Mutating a nanobody against Spore-associated protein A

The target is Spore-associated protein A from Actinomycetes: MIDSAALTAGGTRRGRVYLLYNAGNGYNCVVTLKDTDVGRATTVSAYLEVQGKARSIDSGAFEYYAGPVRASAAGACVKWGGAVAGASYGSPFEHCG

The starting nanobody, numbered sequentially along its chain, is: QVQLVESGGGLVQPGGSLRLSCAASGFTFSGYLMAWFRQAPGKEREGVSWLFNFVGHKTYVDSVKDRFTISRHNANNTVYLQMNMLKPEDTAIYYCAARYMGSYSERGGEFQYWGQGTQVTVSS

All structures and effects on binding described here are computational predictions, not measurements.

The first step mutates V to I at position 55 and H to Y at position 57, both in CDR2, and the variant is predicted to bind worse. I55 keeps the packing against target Y18 and L20 and adds target I2. Y57 packs where histidine did but loses its hydrogen bonds to target Y18 and D35, which may be the main cost. The starting design remains the parent.

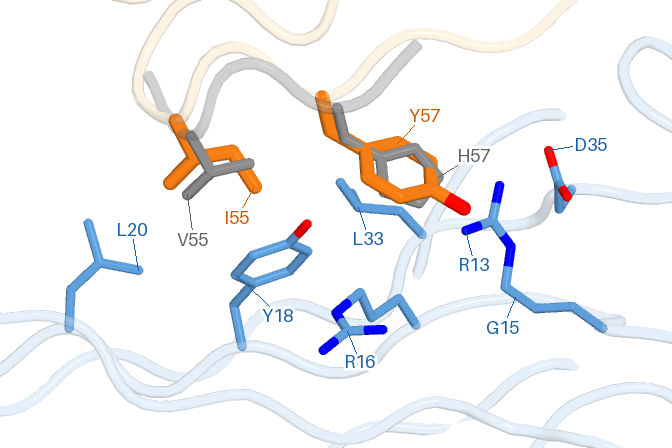
H57Y and V55I near target Y18, L20 and D35, with old side chains in gray, new ones in orange and target residues in blue. Here and below, any dashes link polar atoms that lie close in one sampled model; a bond that most other predictions lack is treated as absent in the text.

Next come F to G at position 54 in CDR2 and E to Q at position 106 in CDR3. Predicted binding is about the same, and the parent stays. Glycine gives up the ring's packing on target L20 and V31, while the backbone of Q106 gains a hydrogen bond to target Y65. The two effects may cancel, or both may be small.

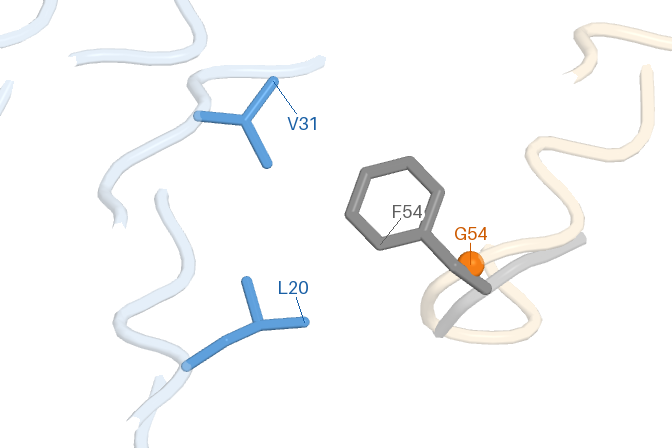
F54G beside target L20 and V31.

With F to Y at position 52 in CDR2 and R to K at position 99 in CDR3, the nanobody is expected to be a stronger binder. Y52 still packs on target L33 and Y65, and its added hydroxyl allows a hydrogen bond to the backbone of target Y64. K99 packs on Y64, which arginine only grazed. Either mutation could account for the gain, and both enter the new parent.

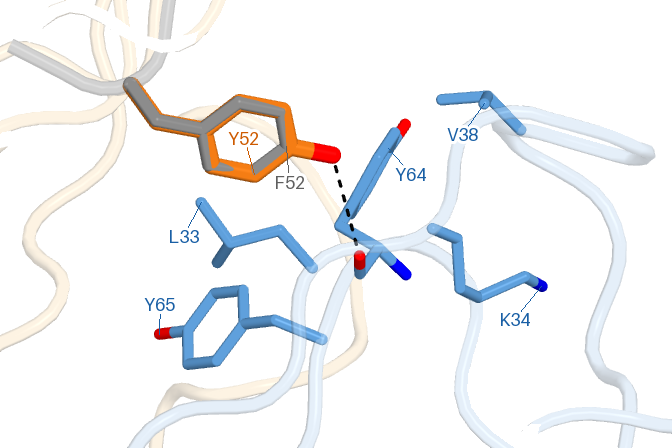
F52Y among target L33, K34, Y64 and Y65.

The fourth step combines F to Y at position 54, Y to L at position 100 and E to S at position 106, leaving predicted binding essentially unchanged. Y54 keeps target L20 but loses V31, and position 100 hardly meets the target with either side chain. S106 adds a hydrogen bond to target Y65, and binder G102 and R107 gain backbone bonds to Y65 and Y64. These extra bonds bring no net benefit, and the parent is retained.

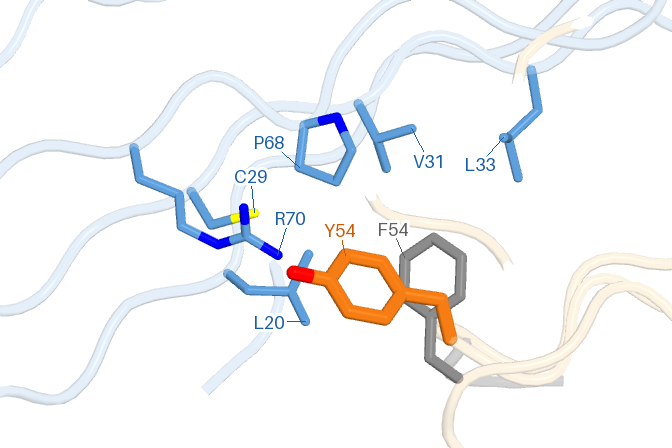
F54Y near target L20, V31 and L33.

Mutating L to G at position 33 in CDR1 and G to R at position 109 in CDR3 gives a variant expected to be a weaker binder. Binder L33 rested against target Y64, and glycine has no side chain to replace it, while R109 only brushes that tyrosine. Binder Y52 and E106 lose their hydrogen bonds to the target, and binder E110 now lies near the like-charged target E63. Loosened support around Y64 is a plausible cause, and neither mutation is kept.

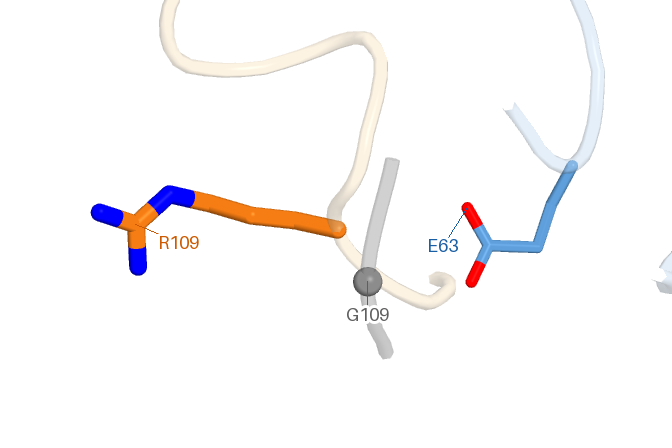
G109R next to target E63.

The following step introduces V to E at position 55 and Y to R at position 104, and is predicted to improve binding. In CDR3, Y104 lay across target D58, G67, P68 and V69. Arginine trades much of this packing for a salt bridge to D58 and a hydrogen bond to the backbone of P68, suggesting that this acidic patch suits a positive charge. E55 exchanges target L20 for M1, and binder Y52 gains a bond to the backbone of target K34. Both mutations are carried forward, their contributions unresolved.

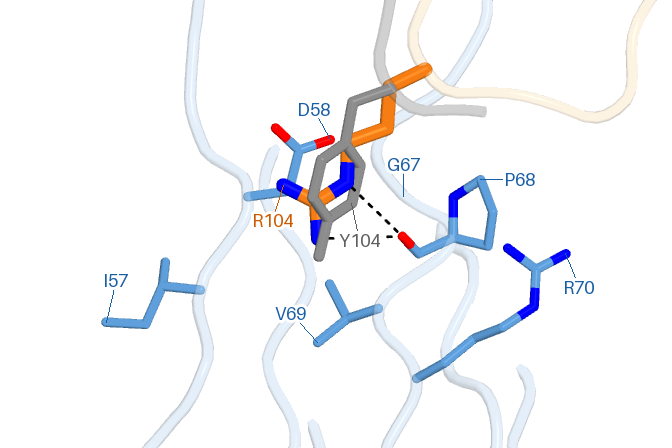
Y104R with target D58, G67, P68 and V69.

The seventh step mutates F to I at position 54, G to R at position 102 and S to R at position 105. This variant is predicted to bind better and becomes the parent. I54 covers the same largely hydrophobic patch as phenylalanine, formed by target Y18, L20, V31 and L33. R102 loses glycine's backbone bond to target Y65, and R105, like serine, makes no lasting contact. Binder H57 regains target R16 and binder R104 packs on target G67, but the contacts do not clearly explain the gain.

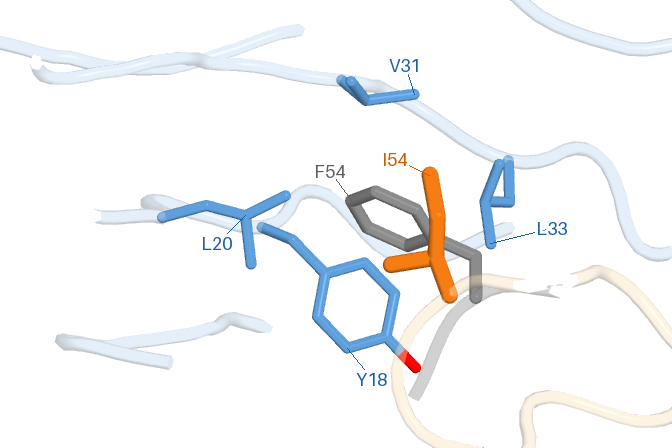
F54I against target Y18, L20, V31 and L33.

Three mutations follow: I to F at position 54, R to Y at position 107 and F to Y at position 111. The result is expected to be a much weaker binder and is set aside. In the parent, R107 of CDR3 forms a salt bridge with target D58, packs on F62, Y65 and A66, and makes backbone bonds with E63 and Y64. Tyrosine loses all of this. Since F54 contacts the same residues as isoleucine and Y111 still reaches target Y64, now by a hydrogen bond, position 107 is the likeliest cause.

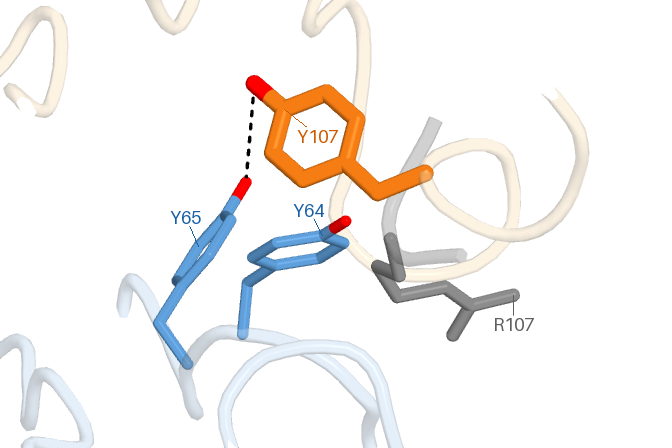
R107Y near target Y64 and Y65, with the old binder laid onto the new pose.

The ninth step takes H to Y at position 57, K to R at position 99 and R to Y at position 104. It is predicted to bind far worse, so the parent stands. Y57 hydrogen bonds to target R13 and D35 but no longer to Y18, and R99 packs on target Y64 as lysine did. Y104 retains only packing on target P68, losing the backbone bond there and the contacts with D58 and G67. The loss may therefore be shared between positions 57 and 104.

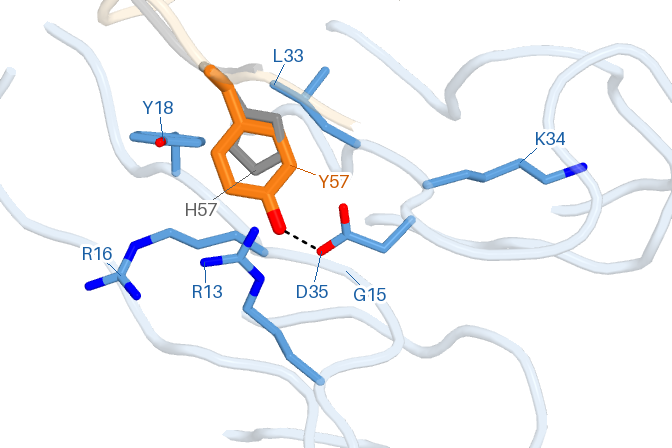
H57Y among target R13, R16, Y18 and D35.

After L to M at position 33 and G to Y at position 108, the nanobody is predicted to bind about as well as the parent, which is kept. Methionine takes over leucine's packing on target Y64, as another medium-sized hydrophobic residue might. Y108 adds packing on target F62 and E63, perhaps offset by binder E106 losing its bond to target Y65 and binder R107 losing target A66.

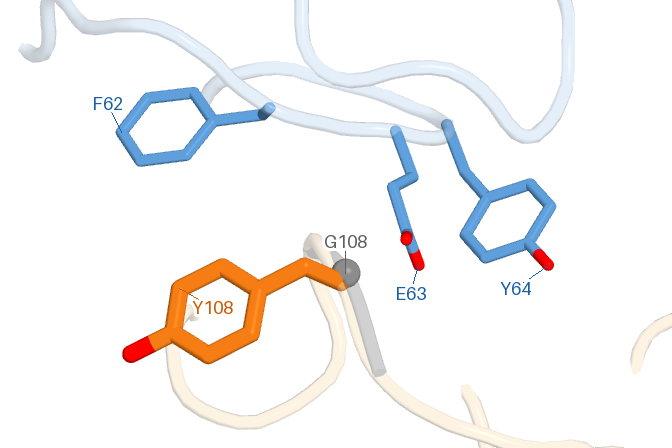
G108Y alongside target F62, E63 and Y64.

Pairing Y to R at position 52 with R to L at position 107 is predicted to make binding far worse. No reliable bound structure emerges, so new contacts cannot be assigned. Y52 had bridged the backbones of target K34 and Y64, and leucine cannot replace the salt bridge from R107 to target D58. Either loss might be enough, and the pair is discarded.

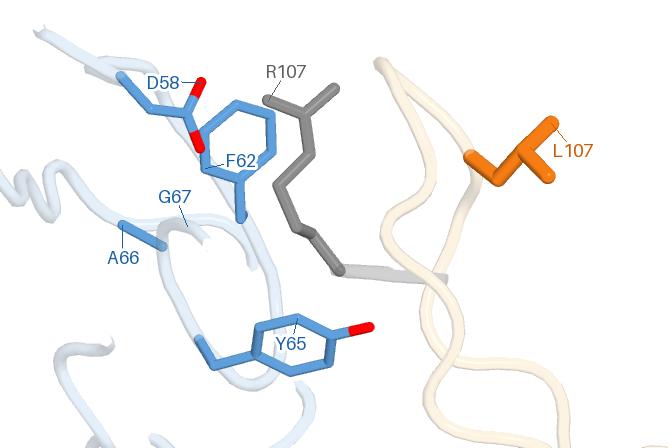
R107L near target D58, F62 and Y65, with the variant laid onto the earlier design's pose.

The twelfth step again has Y to R at position 52, now with E to D at position 106. This too is expected to be a much weaker binder, without a dependable docking arrangement, and the parent is unchanged. Position 106 bonded to target Y65 through its backbone and accepted glutamine and serine earlier. Suspicion thus falls on R52, whose charged, flexible chain seems a poor substitute for a ring packed on target L33 and Y64.

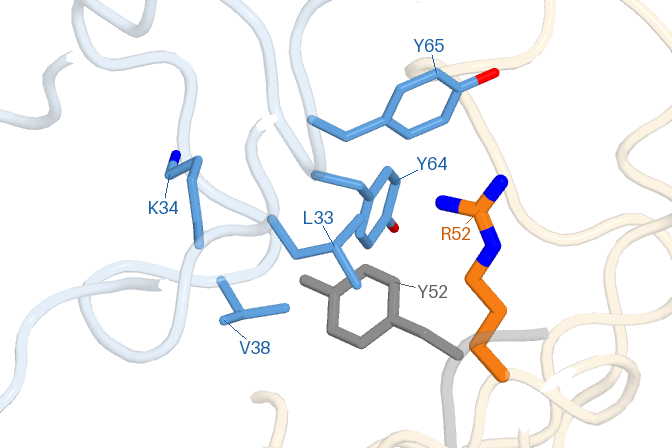
R52 in place of Y52, near target L33, K34 and Y64.

With T to P at position 59 in CDR2 and F to W at position 111 in CDR3, predicted binding is much worse, and neither mutation is retained. T59 hydrogen bonded to both the backbone and side chain of target D35. Proline, which has neither a hydroxyl nor a backbone NH, loses contact. W111 still packs on target Y64, but the nanobody shifts, and binder Y52, I54 and E55 each lose a contact. The missing bonds or the bulkier ring could drive this movement.

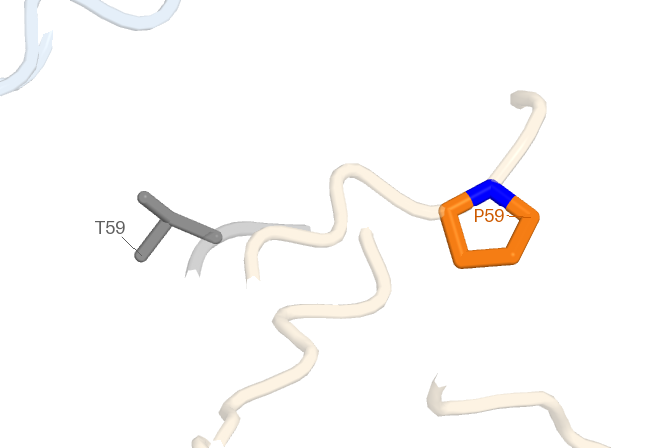
T59P, with the old binder laid onto the new pose and no target residue close enough to be drawn.

The next step alters CDR3 by S to G at position 103, R to Y at position 104 and R to L at position 107. The variant is predicted to bind worse and does not replace the parent. G103 and Y104 make backbone bonds to target R70 and Y65, respectively, but both arginines' contacts with target D58 disappear, and L107 has no stable partner. Binder R105 now forms a salt bridge with D58, which may soften the loss.

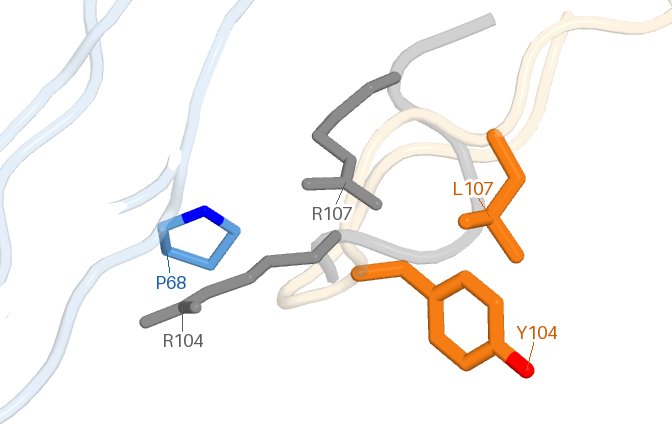
R107L and R104Y near target P68, with the old binder laid onto the new pose.

A variant carrying Y to N at position 52, E to H at position 55 and G to S at position 109 is expected to be a far weaker binder. It cannot be placed reliably on the target and is dropped. Asparagine can hydrogen bond but probably lacks the reach and packing surface of Y52. Replacing E55, which bonded to the backbone of target M1, or the flexible G109 may also contribute.

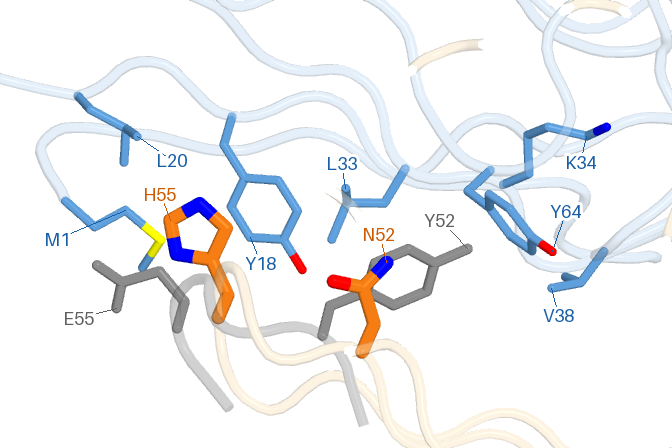
E55H and Y52N near target M1, Y18, K34 and Y64.

The sixteenth step mutates W to F at position 50, Y to G at position 52 and S to D at position 103. Binding is predicted to be far worse, with no trustworthy model of the complex, and the parent holds. W50 had packed on target V38, and S103 had made a backbone bond to target Y65. Both mutations may matter, but removing the entire side chain at position 52 is the most obvious suspect.

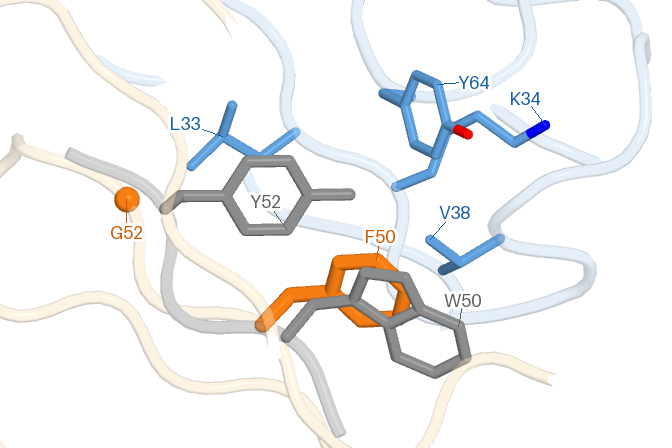
Y52G and W50F near target L33, V38 and Y64.

Mutating R to T at position 107 and G to N at position 109 yields a design predicted to bind much worse, which is not adopted. Short, uncharged threonine keeps none of arginine's contacts, and binder S103 and R104 lose their hydrogen bonds to target Y65 and P68. N109 gains packing and a hydrogen bond with target E63, apparently too little to compensate. R107 may help position the surrounding loop.

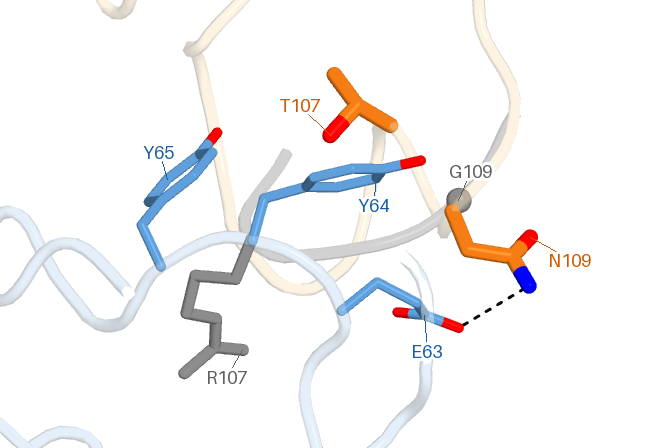
R107T and G109N near target E63, Y64 and Y65, with the old binder laid onto the new pose.

The best design is the parent produced by the seventh step. It carries Y52, I54, E55, K99, R102, R104 and R105, has a confidently modelled interface, and is predicted to bind far better than the starting nanobody. Its sequence is: QVQLVESGGGLVQPGGSLRLSCAASGFTFSGYLMAWFRQAPGKEREGVSWLYNIEGHKTYVDSVKDRFTISRHNANNTVYLQMNMLKPEDTAIYYCAAKYMRSRRERGGEFQYWGQGTQVTVSS

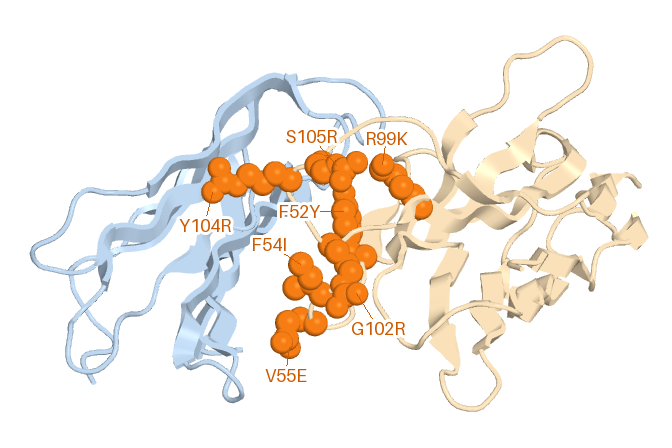
The whole final complex, with the target in pale blue, the binder in pale orange and side chains that differ from the start as orange spheres.

Because every step combines mutations, the preferences of individual positions are inferred. The predictions most clearly favor tyrosine at binder position 52, packing on target L33 and Y64 while bonding to the target backbone, and arginine at 107, pairing with target D58 and lying against F62 and Y65. A second arginine at 104 suits the same acidic patch. Target Y64 appears best surrounded by packing side chains: leucine or methionine at binder position 33, lysine at 99 and phenylalanine at 111. Target D35 favors compact hydrogen-bonding partners, namely binder H57 and T59. Isoleucine at binder position 54 fits the hydrophobic patch around target L20 and V31, although this position seems tolerant, as do 100, 106 and 108.

The predictions argue against arginine or small residues at binder position 52, and against tyrosine, leucine or threonine at 107. Tyrosine at 57 and a return to tyrosine at 104 are also disfavored. With less certainty, they advise avoiding glycine at 33, proline at 59, larger rings at 111 and replacement of G109.